# Reading edits to a minibinder against a bacterial MmcQ/YjbR protein

The surface this binder covers combines nonpolar side chains on strands, aromatic rings from a helix, and loops bearing polar groups. It belongs to a bacterial DNA-binding protein of the MmcQ/YjbR family.

Target sequence: MPTNNFPFDLVRKLAMTLPNVVEGTVHGAPSWKLNGKLLACQAVHKSAEPNSLLVKMSPADRKQLLSAEPDTYYVTEHYANASVILVRLDQINSKALKSLLKTSWLFLSEE

Starting binder, 74 residues: MKSKKRKEFIKRAEKLIKEIEIYLQIYKGDGYTQAELRDFKEELEKLKNDENASEEEMEEFLEYVEEFLEELER

Backbone model:
């Protein structure tokens, strides 16, 4: 059965409310960039679980999120050194997702 | 399988590996891009040496890598 696109429709809606965010696609998966830098994308690497969102995130914020909400957030060995976090979209509500994307946007704005 | 076709795929893979090496320098501060590019380079090296890889598998992966590199330029 084809994937459920509802979670990524919500991601798109929330990501596009952030200033200067541009939507793209690669390998058939949605991506969102700020000033040419990846903010978030559907995670398609073989190490990622289905329905995962990859989000740019400082190592300090990632550590906090992994500790606080381990059922929602994870990282794989492939991304361990990558300043990103993986999100199980079926475990996150829209308020938390909006806050996460805003945090990523601020992180990229400071870089 | 054919020697001429395989030589063509190897030449394309070698070109992509050289491009990846350049992008690895450009994107040193981007750990996401680093992770993806290193993964692609490793797989391209394996495919160059895999005499049993099908034409379809090689073409599909070469296009997969090319698509990612095009996205980096946007």
């Amino acid at each position: 059965m084809p994937t459920n696109n509802f979670p990524f429709d919500l991601v798109r809606k929330l990501a596009m409310t952030l200033p200067n965010v541009v939507e793209g696609t690669v390998h058939g998966a949605p991506s969102w960039k700020l000033n040419g830098k990846l903010l978030a994308c559907q995670a398609v690497h073989k190490s990622a679980e289905p329905n995962s969102l990859l989000v740019k995130m400082s190592p300090a914020d990632r550590k906090q999120l992994l500790s606080a909400e381990p059922d929602t957030y994870y990282v794989t060995e492939h991304y361990a050194n990558a300043s990103v976090i993986l999100v199980r979209l079926d475990q996150i509500n829209s308020k938390a997702l909006k806050s996460l994307l805003k945090t990523s946007w601020l992180f990229l704005s400071e870089e | 399988m054919k020697s001429k076709k395989r030589k063509e795929f190897i030449k394309r893979a070698e070109k992509l590996i050289k491009e990846i090496e350049i992008y690895l320098q450009i994107y040193k501060g981007d750990g996401y891009t680093q992770a993806e590019l290193r993964d692609f380079k490793e797989e391209l090296e394996k495919l160059k040496n895999d005499e049993n890889a099908s034409e379809e598998e090689m073409e599909e992966f070469l296009e997969y890598v090319e698509e990612f590199l095009e996205e980096l330029e946007r």

Nothing was tested at the bench, so all structures and binding effects here are computed. Each candidate is made from the best design so far, called the reference, and compared with it. Target residues are always identified as such, and all others are the binder's.

## 1. Y64H, E67A and E71Q

On helix 3, Y64 and E67 hydrogen-bond to and rest against target H27, while E71 touches target V26 and forms a salt bridge with target K33. What do Y64H, E67A and E71Q do together?

Result: Predicted binding is about the same, and the reference stays. H64 still engages target H27, Q71 hydrogen-bonds to target K33, and A67 has no stable contact. New contacts from E36 and F40 to target H27 may offset the losses.

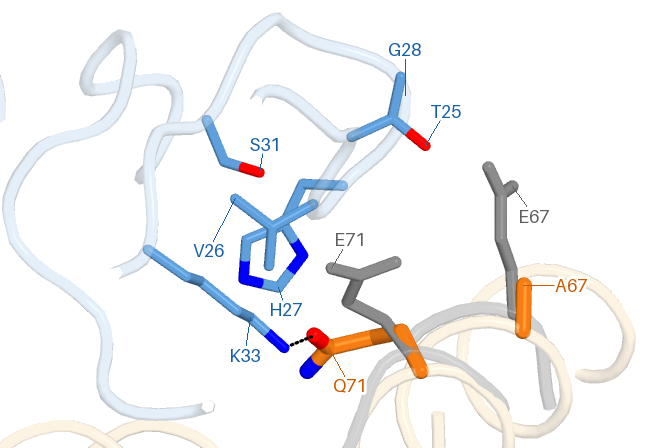
E71Q and E67A near target V26, H27 and K33, with old side chains gray, new ones orange and target residues blue. Here and below, any dashes link polar atoms that lie close in one sampled model; the description keeps to bonds found in a majority of the models.

## 2. D39G

D39, on helix 2, hydrogen-bonds to target H45 and leans on target H78. How does D39G compare?

Result: This candidate is predicted to bind worse. Glycine only grazes target H78, and the E71 salt bridge disappears, although A35 gains contact with target Y79. The missing hydrogen bond and glycine's poor helix-forming tendency are plausible causes.

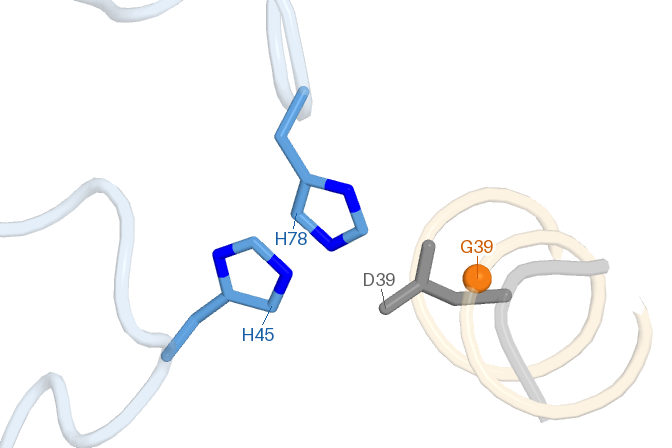
D39G beside target H45 and H78.

## 3. Y32F

Y32, on helix 2, nestles against target L38, L54 and Y79. What follows when Y32F removes its hydroxyl?

Result: The edit is predicted to diminish binding greatly. F32 keeps those neighbors and adds target V26 and C41, so its own contacts do not explain the drop. Shifts elsewhere may matter: E36 stops resting on target Y79, and Y64 and E67 loosen their hold on target H27.

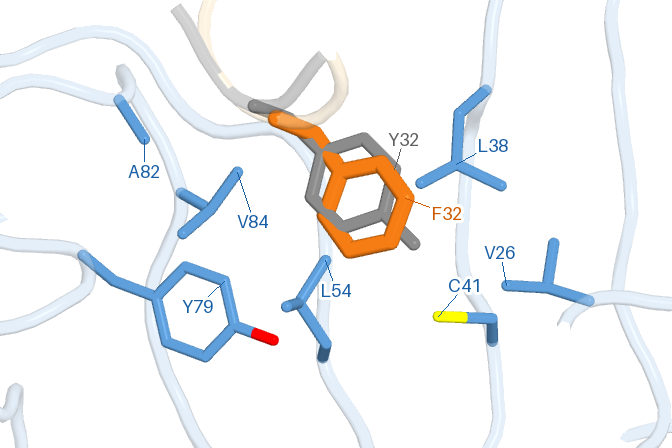
Y32F among target V26, L38, C41, L54 and Y79.

## 4. A35Q, Y64M and E71Y

A35, on helix 2, brushes target H78, Y64 bonds to target H27, and E71 pairs with target K33. What is the effect of A35Q, Y64M and E71Y?

Result: The candidate is predicted to bind far worse. It cannot be placed reliably on the target, so its contacts are unknown. Added bulk or lost polar bonds could be responsible, but no edit can be singled out.

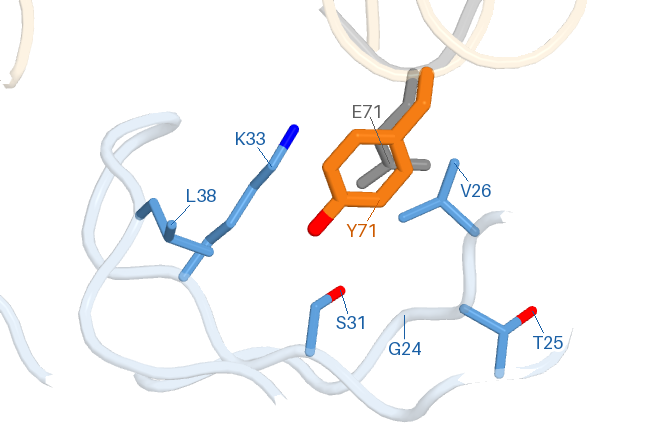
E71Y overlaid on the reference pose, near target T25, V26 and K33.

## 5. Y32H, F68L and R74H

Y32 meets target L38, L54 and Y79, F68 on helix 3 lies against target H27, and the terminal R74 skims target T25. How do Y32H, F68L and R74H fare?

Result: Together they are predicted to diminish binding sharply, leaving no dependable pose. A polar histidine may suit the target leucines poorly, and L68 offers target H27 no aromatic face, though these effects cannot be separated.

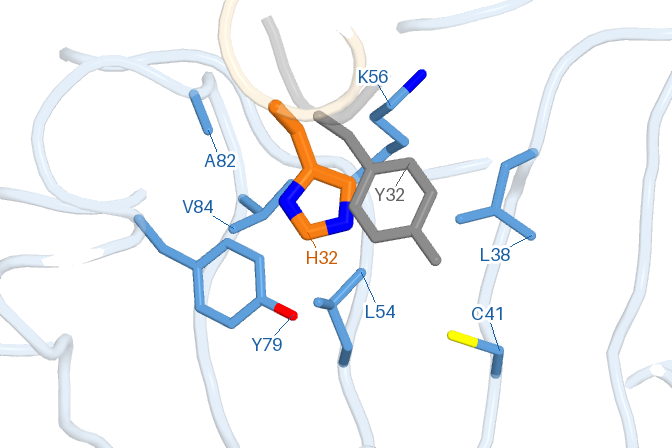
Y32H overlaid on the reference pose, near target L38, L54 and Y79.

## 6. Y64R

Y64 holds target H27 through packing and hydrogen bonding. What happens with the flexible, positive side chain of Y64R?

Result: The edit is predicted to boost binding, and this candidate becomes the reference. R64 makes no lasting target contact, but E36 and F40 now reach target H27, and Y32 reaches target V26. The benefit may be indirect, with helix 2 seating more closely, and it comes despite loss of the E71 salt bridge to target K33.

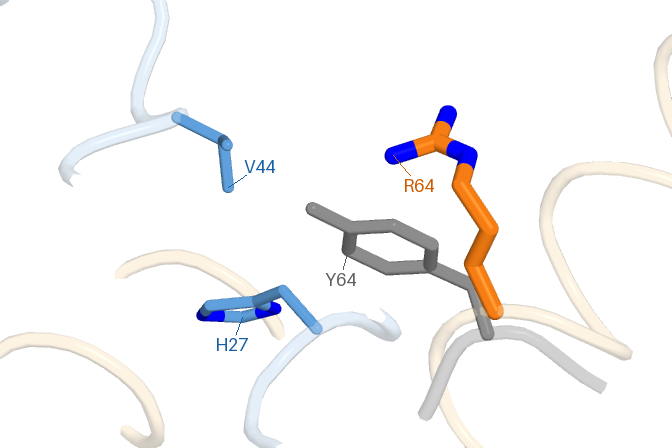
Y64R near target H27 and V44.

## 7. E36A

From helix 2, E36 hydrogen-bonds to target H27, H78 and Y79 and lies against that tyrosine. What does E36A do?

Result: The alanine version is predicted to bind much worse, with no trustworthy placement. A methyl group cannot hydrogen-bond, so the edit probably removes a link between the target's loop and helix.

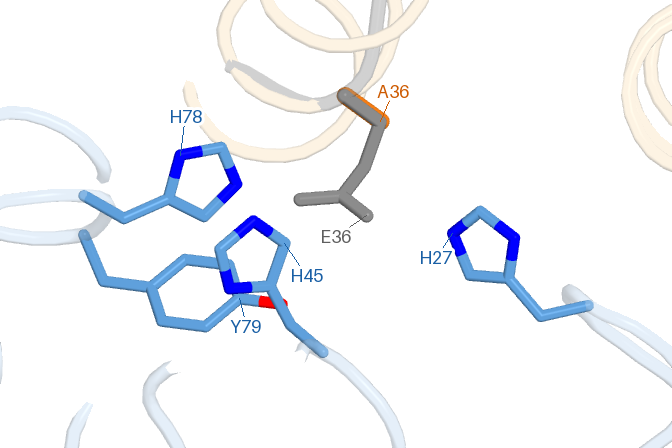
E36A overlaid on the reference pose, near target H27, H78 and Y79.

## 8. A35V

A35 makes only glancing contact with target H78. How does the bulkier A35V compare?

Result: It is predicted to bind worse. V35 presses on target H78 and A82, but E36 lets go of target Y79 and D39 loses its bond to target H45. The branched side chain seems to gain packing at its neighbors' expense.

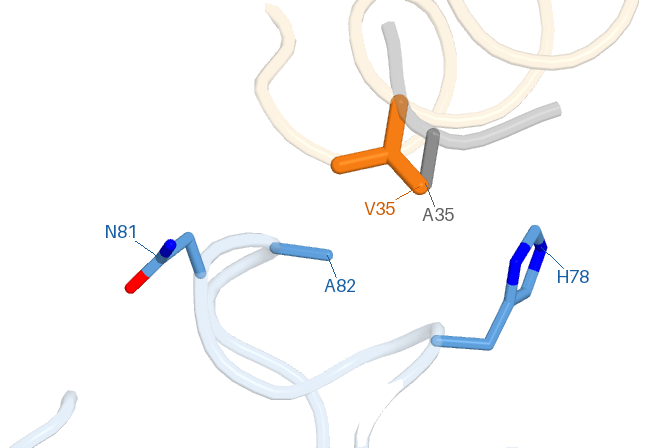
A35V beside target H78, N81 and A82.

## 9. Y27N, Y32F and E51P

Y27 on helix 1 and E51 in a loop have no regular target partners, while Y32 touches target V26, L38, L54 and Y79. What comes of Y27N, Y32F and E51P?

Result: This combination is predicted to diminish binding greatly. F32 adds target C41, while E71 loses packing on target T25 and a bond to the backbone of target G28. N27 and P51 stay off the interface but might alter the binder's shape, so the cause is unresolved.

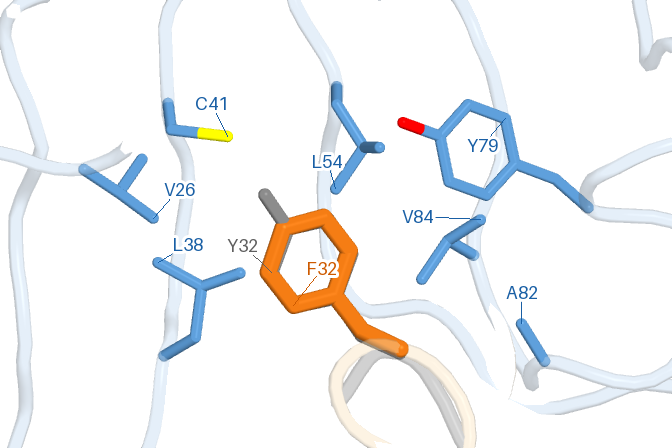
Y32F with target V26, L38, C41, L54 and Y79.

## 10. G31D, Y32F and E67I

G31, on helix 2, grazes target N81 and A82, Y32 occupies the nonpolar patch, and E67 now just brushes target G28. What do G31D, Y32F and E67I produce?

Result: The candidate is predicted to bind better, and all three edits enter the reference. D31 forms a salt bridge with target K56, rests on target A82 and hydrogen-bonds to the backbone of target S83. F32 adds target C41, I67 remains marginal, and E36 gains packing against target H27. The aspartate's bonds are an appealing explanation, since Y32F alone fares badly in the starting design, but no candidate isolates their contribution.

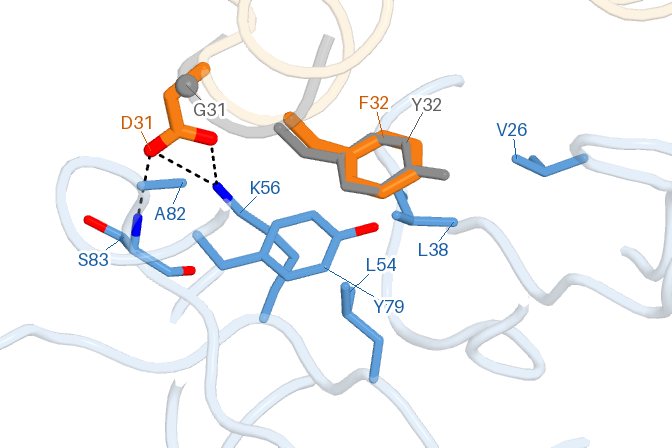
Y32F and G31D near target L38, L54, K56, Y79, A82 and S83.

## 11. E36K, F40Y and I67M

E36 bonds to target H27, H78 and Y79, its helix 2 neighbor F40 touches target H27, and I67 skims target G28. How do E36K, F40Y and I67M change things?

Result: They are predicted to diminish binding severely, and no reliable complex emerges. Charge reversal at position 36 is a likely contributor, consistent with E36A, although the other edits may share the blame.

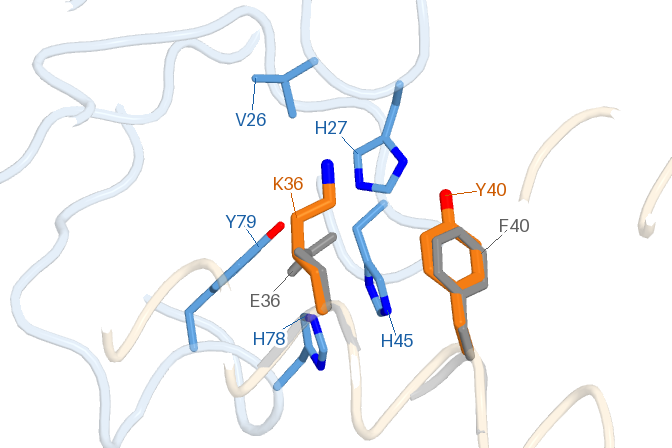
E36K and F40Y overlaid on the reference pose, near target H27, H78 and Y79.

## 12. E71Q

E71 now lies along target T25 and V26, hydrogen-bonding to that threonine and to the backbone of target H27 and G28. What if E71Q removes its charge?

Result: This candidate is predicted to bind far worse. Q71 keeps the bonds to target T25 and H27 but loses the packing and the bond to target G28. A carboxylate can accept hydrogen bonds at both oxygens, which may suit this loop better than an amide does. Candidate 1 tolerates the same edit, perhaps because there the residue faces target K33 and has different neighbors.

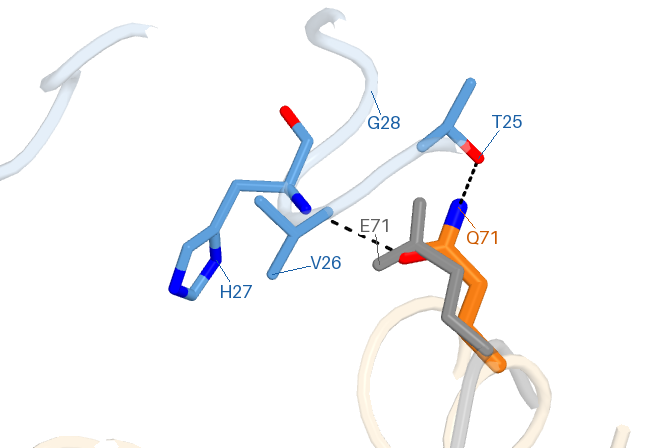
E71Q beside target T25, V26, H27 and G28.

## 13. D31A, F32Y and E36I

D31 pairs with target K56, F32 covers the patch around target L38, and E36 bonds to target H27, H78 and Y79. Where do D31A, F32Y and E36I lead?

Result: The design is predicted to bind much worse, and its position on the target is uncertain. Earlier references carry tyrosine at position 32, so losing the two carboxylates is the likelier cause.

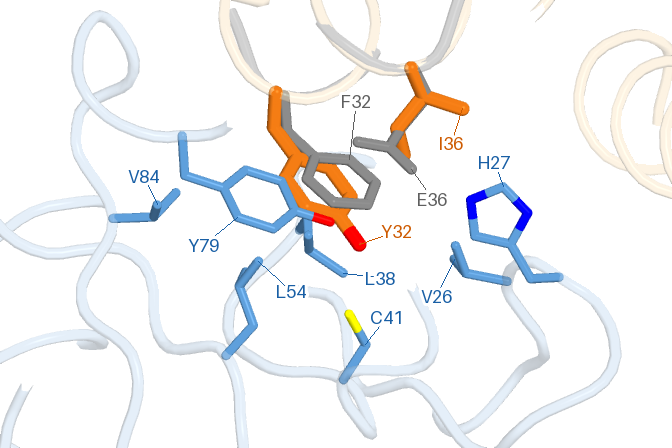
F32Y and E36I overlaid on the reference pose, near target H27, L38, L54 and Y79.

## 14. D31L, E71Q and R74L

D31 bonds to target K56 and S83, E71 follows target T25 to G28, and R74 sits near the similarly charged target K33. What about D31L, E71Q and R74L?

Result: These edits are predicted to diminish binding greatly, without a dependable pose. E71Q alone already does serious harm in this reference, and leucine cannot make the polar bonds of D31. Any relief of repulsion at position 74 appears insufficient.

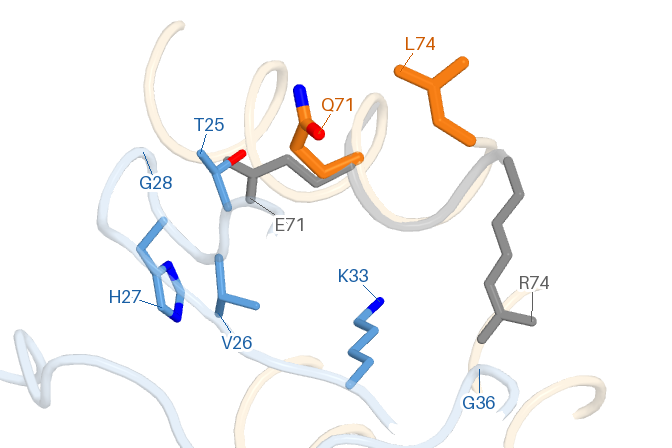
E71Q and R74L overlaid on the reference pose, near target T25, H27, G28 and K33.

## 15. E70G

E70, on helix 3, has no persistent contact with the target. Does E70G matter?

Result: Predicted binding is essentially unchanged, and the edit is not kept. G70 also lacks a target partner, which probably explains the tolerance.

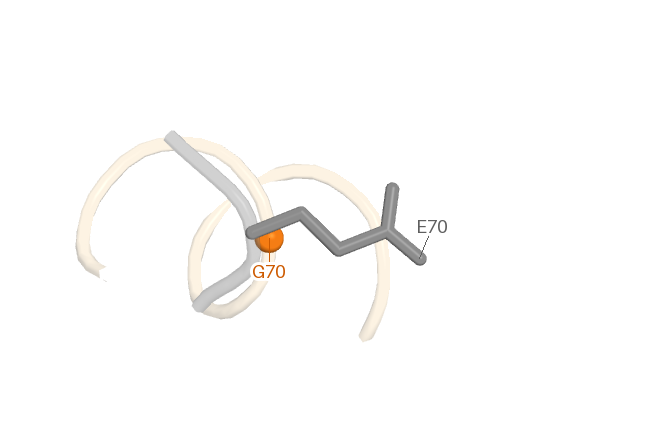
E70G, with no target residue close enough to draw.

## 16. N49K

N49, on helix 2, does not steadily engage the target. What does the positive charge of N49K do?

Result: The candidate is predicted to bind about as well as the reference, which stands. K49 likewise finds no partner, suggesting that the charge lies outside the interface.

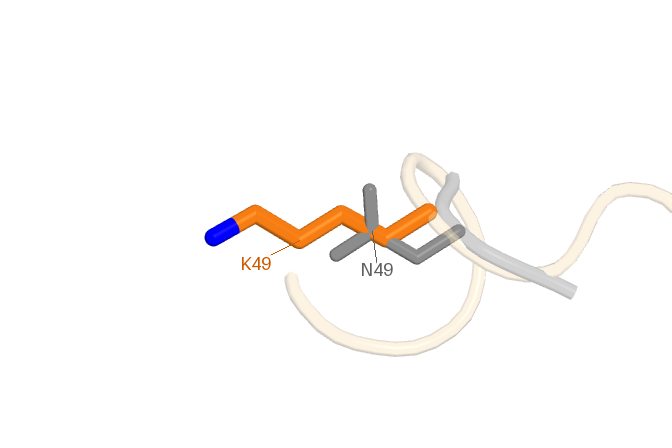
N49K, with no target residue within drawing range.

## The final design

The best design overall is candidate 10, which carries G31D, Y32F, Y64R and E67I. It is predicted to bind better than the start, with a confidently modelled interface.

Final sequence: MKSKKRKEFIKRAEKLIKEIEIYLQIYKGDDFTQAELRDFKEELEKLKNDENASEEEMEEFLERVEIFLEELER

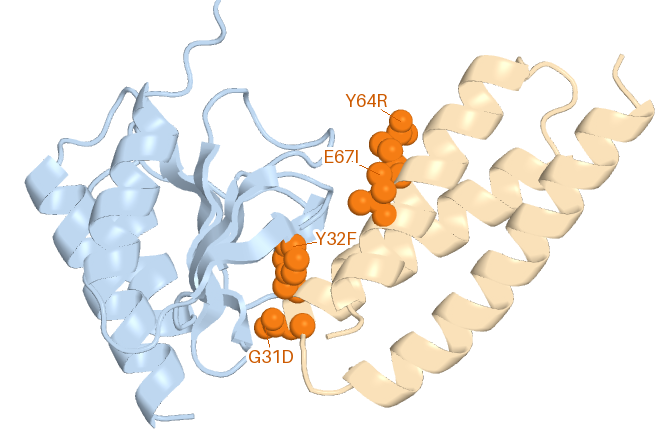
The final complex, with the target pale blue, the binder pale orange and side chains that differ from the start as orange spheres.

## What this target wants

The predictions favor well-placed acidic side chains around an aromatic anchor. On helix 2, E36 links target H27, H78 and Y79, and D39 bonds to target H45. On helix 3, E71 holds target T25 to G28. Single edits support each of these. D31 and E43 also pair with target K56 and K46 respectively, though neither is tested alone.

The ring at position 32 covers the nonpolar patch around target L38 and L54, with phenylalanine favored only alongside G31D and E67I. F40 and F68 supply aromatic packing on target H27, while position 64 does better as arginine than as tyrosine despite losing direct contact.

The predictions argue against stripping the carboxylates from positions 36, 39 and, in the final arrangement, 71, and against enlarging A35. Extra packing appears to be a poor trade when it disturbs nearby hydrogen bonds.